Designing a helical minibinder against a bacterial DjlA-domain protein

How can a small protein grip a surface crowded with acidic side chains? Carboxylates are well hydrated, so a binder that covers them must replace the water it displaces. This problem arose on a bacterial protein containing a co-chaperone DjlA N-terminal domain, at a site where aspartates and glutamates mingled with nonpolar residues across helices and loops.

Target sequence: MITLIKKMFQGGEKEKQASFTDSEMKKRIAACVLLLEVAHADDECSPAEMAHIVETVKARFALSQAYATELLELADRERRNSVDLWQFTNYLNQKLSKDEKMAVLEDVWRIIFVDGHLEMHEDHLAHKLANLLQLTHKELIDVKLKAKAGG

Starting binder, 82 residues: SEEARRELRAMVAQLNELKAQHKRSAREKQRQIEEAKRRGKSPEEIERLKHKIRRRMRREAAGIKVVAKGLQDFIEAQRRAQ

Every structure described here, and every gain, loss or lack of change in binding, was computed rather than measured. At the start, the binder's first helix touched target Glu44, Pro47 and Ala48, while its second ran from the acidic loops toward target His52 and Glu55. Each trial altered the best design so far and was judged against it. All substitutions were in the binder.

Trial 1. R58E lowered computed binding. Arg58, on the second helix, had rested against target Asp115 and His117, forming a salt bridge with the former and a hydrogen bond with the latter. Glutamate gave these up and placed a negative charge near Asp115, a likely source of repulsion. Arginine stayed.

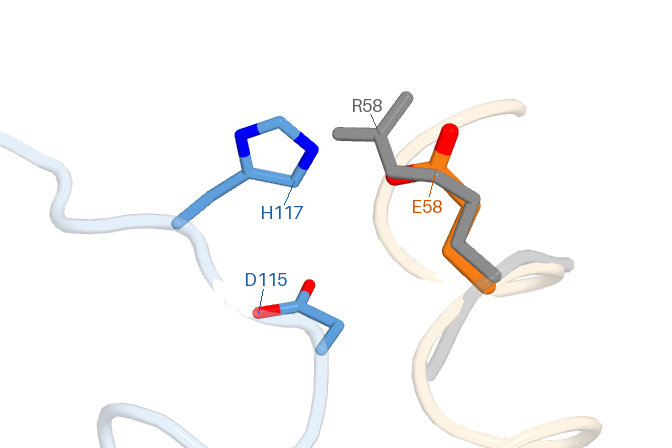
R58E beside target Asp115 and His117, with the old side chain gray, the new one orange and target residues blue. Only one of the repeated predictions is pictured each time, with dashes for its possible hydrogen bonds; the text goes by what most predictions agree on, which may be fewer bonds.

Trial 2. R59E brought a large predicted loss. Binder Arg59 had bridged target Glu49 and Glu122 while lying against Val114 and Asp115. The variant could not be placed reliably on the target, plausibly because an acid was unwelcome among so many carboxylates. It was discarded.

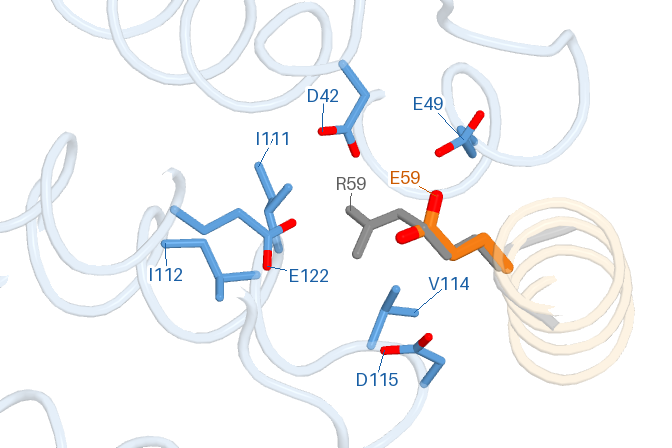
R59E laid onto the earlier design's pose, near target Glu49, Asp115 and Glu122.

Trial 3. With L18Y and K29R together, the modelled interface deteriorated. On the first helix, Tyr18 kept leucine's contacts with target Pro47 and Ala48 and added Ala51, but Arg29 failed to maintain lysine's salt bridge to target Glu44. Binder Arg56 also lost its bonds to target Asp42 and the Glu44 backbone. Neither substitution could be blamed individually, and both were dropped.

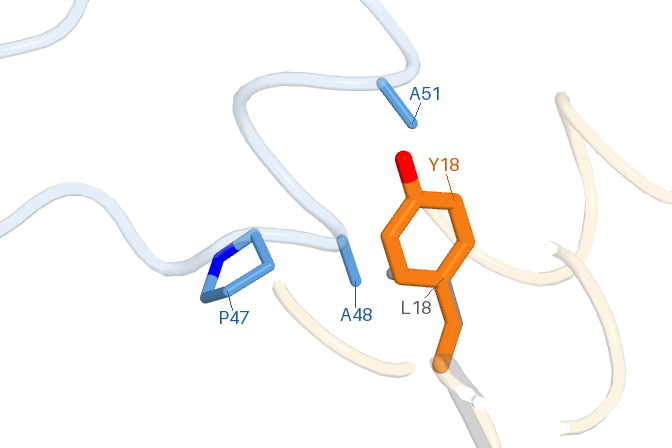
L18Y with target Pro47, Ala48 and Ala51.

Trial 4. G70Q was predicted to be helpful. Gly70, late in the second helix, had made no lasting contact, whereas glutamine lay against target Glu55. The added surface probably contributed, as might glutamine's greater preference for helices. This became the best design so far.

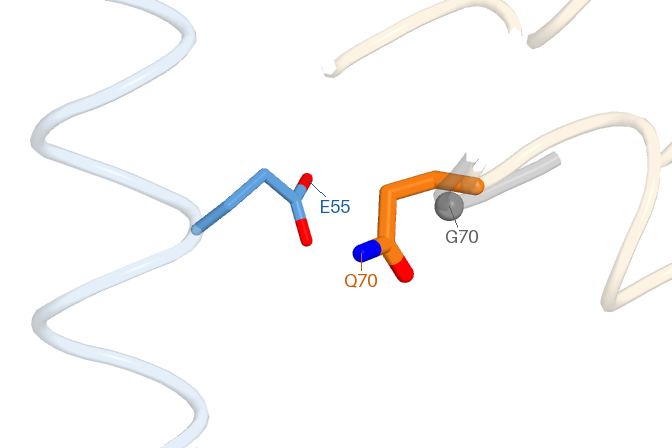
G70Q next to target Glu55.

Trial 5. Combining R55L and R56Q sent computed binding sharply down. Binder Arg55 had paired with target Asp42 and Glu122, and Arg56 with Asp42, Glu44 and Glu49. With neutral residues at both positions, no dependable pose emerged. Lost charge pairing was the likely cause, though the two effects could not be separated. Both arginines were retained.

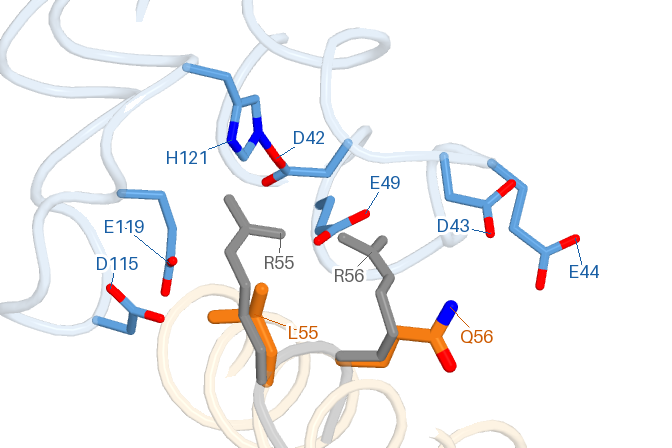
R55L and R56Q near target Asp42, Glu44, Glu49 and Glu119.

Trial 6. Q21D and G63A together yielded a predicted gain. Binder Asp21 touched target Pro47, as glutamine had. Gly63 had only grazed the target, but alanine's methyl group settled against its Ala48 and Glu49. Binder Ile64 and Val67 also gained contacts with target Ala48 and Ala51, respectively, although Arg59 lost its salt bridge to target Asp115. A snugger, steadier helix might explain the result, but neither substitution was tested alone. Both were carried forward.

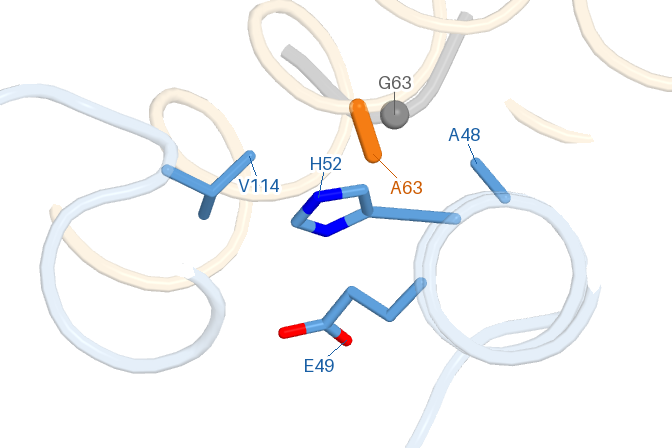
G63A among target Ala48, Glu49, His52 and Val114.

Trial 7. Computed binding went up with L18I. Isoleucine preserved leucine's contacts with target Pro47 and Ala48 and reached Ala51. Farther along the first helix, binder Glu7 gained a salt bridge to target Lys58 and contacts with Ser64 and the Gln65 backbone. Tyrosine had also reached Ala51, so the benefit may have come from how the compact, branched side chain seated the whole helix. Ile18 was kept.

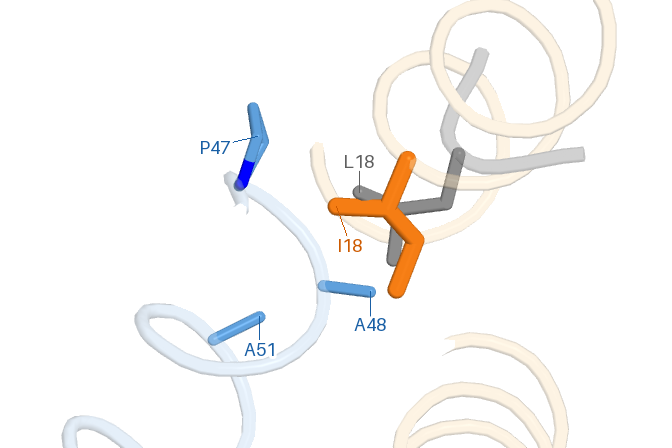
L18I against target Pro47, Ala48 and Ala51.

Trial 8. M11K was expected to hurt. Met11, on the first helix, had only brushed target Glu55, Lys58 and Gln65. Lysine formed a salt bridge with Glu55 but also approached the like charge of Lys58, and binder Glu7 lost its hold on target Ser64 and Gln65. The new ion pair apparently did not cover these costs, so methionine remained.

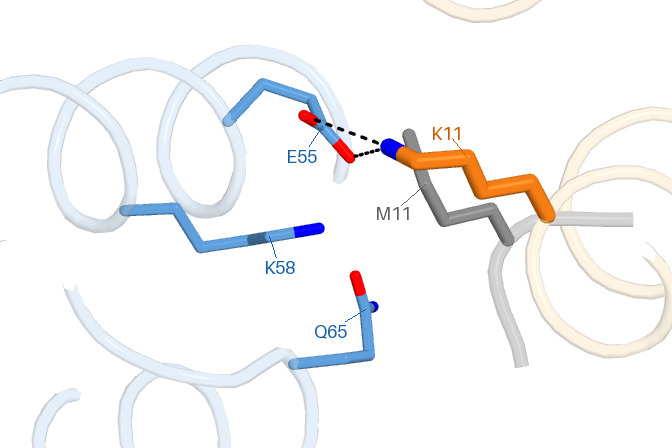
M11K near target Glu55, Lys58 and Gln65.

Trial 9. A10G combined with R59E was predicted to be very harmful. Binder Ala10 had touched target Gln65 and hydrogen-bonded to it through the backbone. Arg59 by now paired with target Glu49, Asp115 and Glu122 and bonded to the backbone of Ile111 and Ile112. The variant had no trustworthy pose and was set aside. Since R59E alone had done similar damage, little could be learned about glycine.

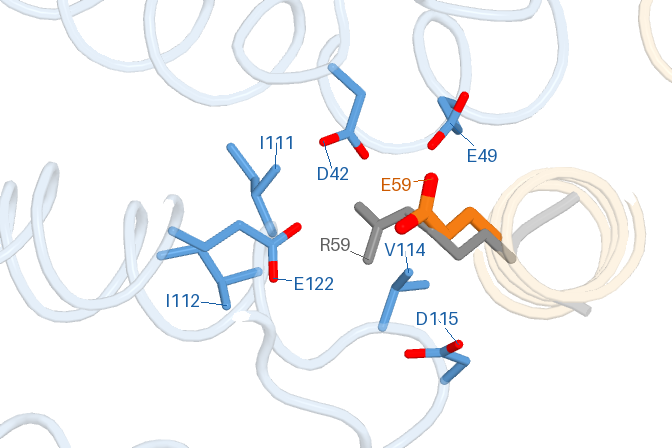
R59E laid onto the earlier design's pose, near target Glu49, Ile111, Ile112, Asp115 and Glu122.

Trial 10. Under R58Q and V66A, the modelled interface deteriorated greatly. Binder Gln58 scarcely reached target Asp115 and lost arginine's hold on His117, while Ala66 still touched target His52, as valine had. Binder Ala10 and Gln14 also lost contacts with target Gln65. The result fitted a need for arginine at 58, but the smaller residue at 66 may have shared responsibility. Neither was kept.

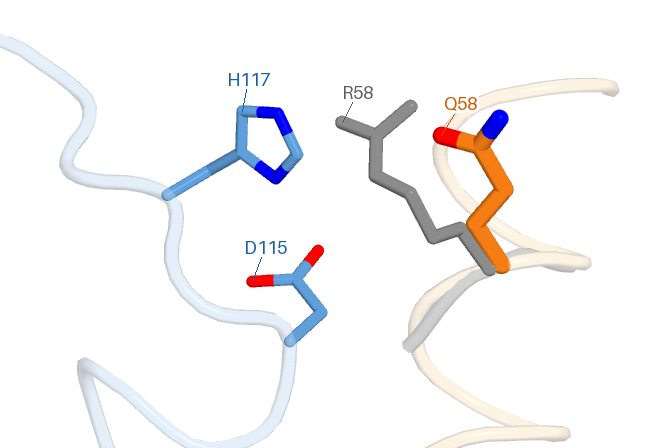
R58Q beside target Asp115 and His117.

Trial 11. R56F caused a steep fall in computed binding. Binder Arg56 had joined target Asp42, Glu44 and Glu49 through salt bridges and donated a hydrogen bond to the Glu44 backbone. A phenyl ring can do neither, which probably explained why the binding pose became uncertain. The substitution was rejected.

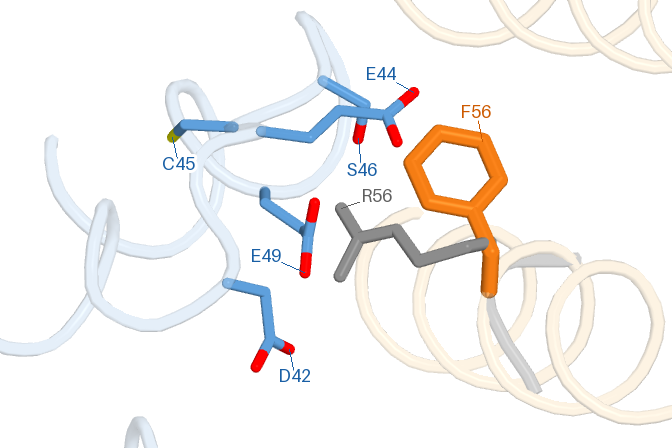
R56F laid onto the earlier design's pose, near target Asp42, Glu44 and Glu49.

Trial 12. A62L gave a predicted loss. On the second helix, leucine touched target Val114 and Asp115 just as alanine had, and binder Arg55 even gained a salt bridge to Asp115. These contacts did not explain the outcome, though the extra bulk may have fitted poorly. Alanine stayed.

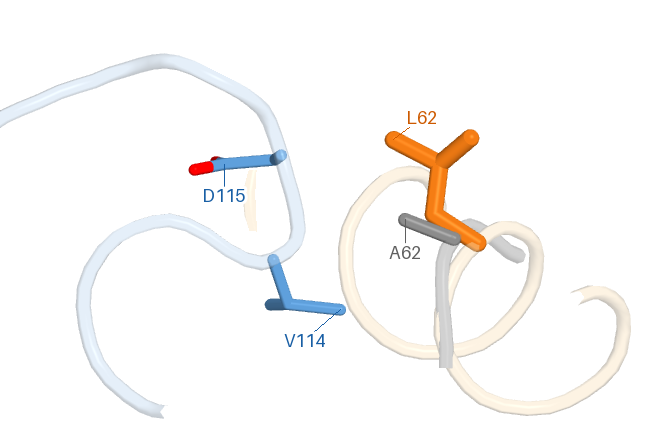
A62L against target Val114 and Asp115.

Trial 13. M11Y was expected to hurt badly. Unlike the loosely touching methionine, tyrosine hydrogen-bonded to target Glu55 and Lys58. However, binder Glu7 lost its contact with target Ser64, and binder Ala10 and Gln14 lost hydrogen bonds to target Gln65 and Glu55, respectively. As with lysine, new polar bonds here seemed to come at the neighbors' expense. Met11 was retained.

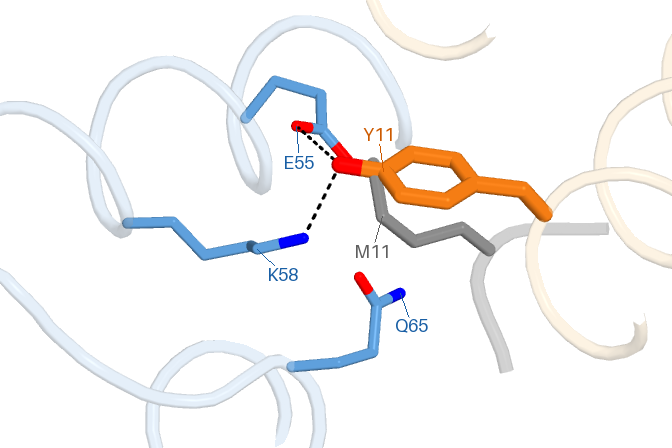
M11Y near target Glu55, Lys58 and Gln65.

Trial 14. With R59H, computed binding dropped substantially. Histidine still lay against target Val114 and Asp115, but all of arginine's salt bridges and backbone hydrogen bonds disappeared. Shorter and mostly uncharged at neutral pH, it evidently could not serve the surrounding acids. It was not adopted.

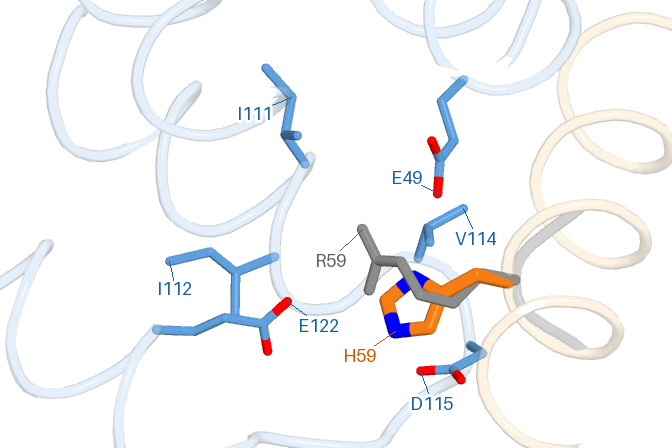
R59H among target Glu49, Val114, Asp115 and Glu122.

Trial 15. A10Y together with R56H produced a large predicted loss. The pair replaced the small binder residue facing target Gln65 and the arginine engaging target Asp42, Glu44 and Glu49, and left no credible pose. Given the phenylalanine result, losing Arg56 may have sufficed, so tyrosine's own effect remained unknown. Both were dropped.

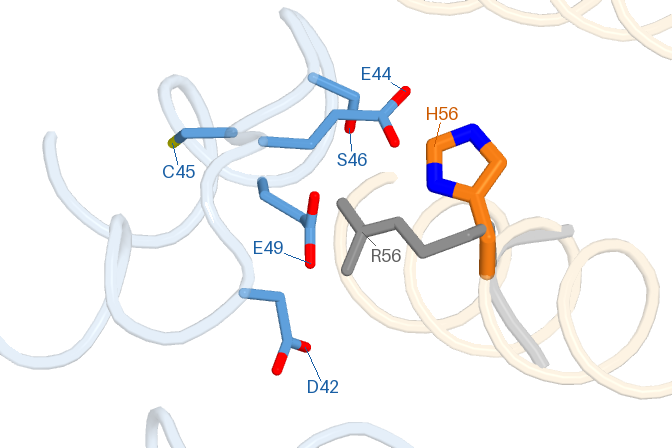
R56H laid onto the earlier design's pose, near target Asp42, Glu44 and Glu49.

Trial 16. E7R was predicted to be harmful. Binder Glu7 had paired with target Lys58, touched Ser64 and bonded to the Gln65 backbone. Arginine found no stable partner, and binder Ala10 and Gln14 lost hydrogen bonds too. This end of the site appeared to prefer an acid, so glutamate remained.

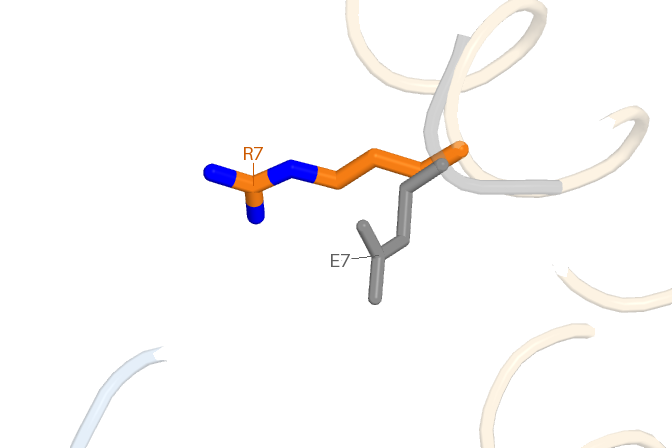
E7R with the old binder laid onto the new pose and no target residue close enough to be drawn.

The best design overall was the one from trial 7, carrying L18I, Q21D, G63A and G70Q. Its modelled interface was predicted with confidence, and its computed binding was far better than the starting binder's.

Final sequence: SEEARRELRAMVAQLNEIKADHKRSAREKQRQIEEAKRRGKSPEEIERLKHKIRRRMRREAAAIKVVAKQLQDFIEAQRRAQ

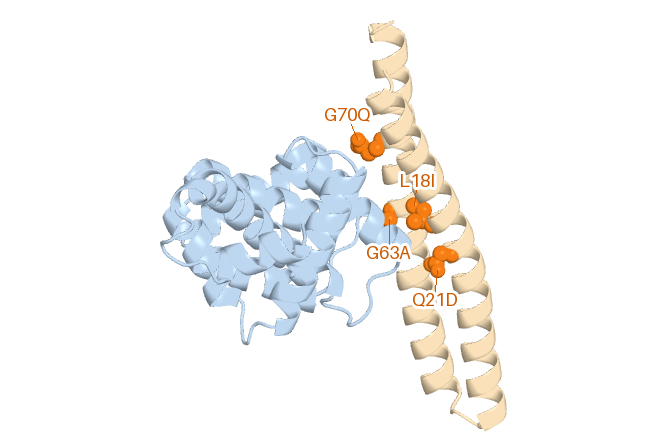
The final complex, with the target pale blue, the binder pale orange and side chains that differ from the start shown as orange spheres.

The predictions favored a binder that matched charge locally. Arginines on the second helix carried the interface: Arg56 against target Asp42, Glu44 and Glu49, and Arg59 among target Glu49, Asp115 and Glu122. Arg58 supported them at target Asp115 and His117, as did Arg55 at Asp42 and Glu119, though Arg55 was never changed alone. Opposite target Lys58, the preference reversed to an acid, binder Glu7.

Between these charged regions, the predictions favored modest side chains that fitted closely: binder Ile18 over target Pro47, Ala48 and Ala51, Ala62 against target Val114, and Gln70 beside target Glu55. Ala63 and Asp21 were supported only as a pair. The changes to avoid were acids at binder positions 58 and 59, loss of arginine at 56 or 59, a positive charge at 7, extra bulk at 62, and lysine or tyrosine at 11, where new bonds came with the loss of neighboring contacts.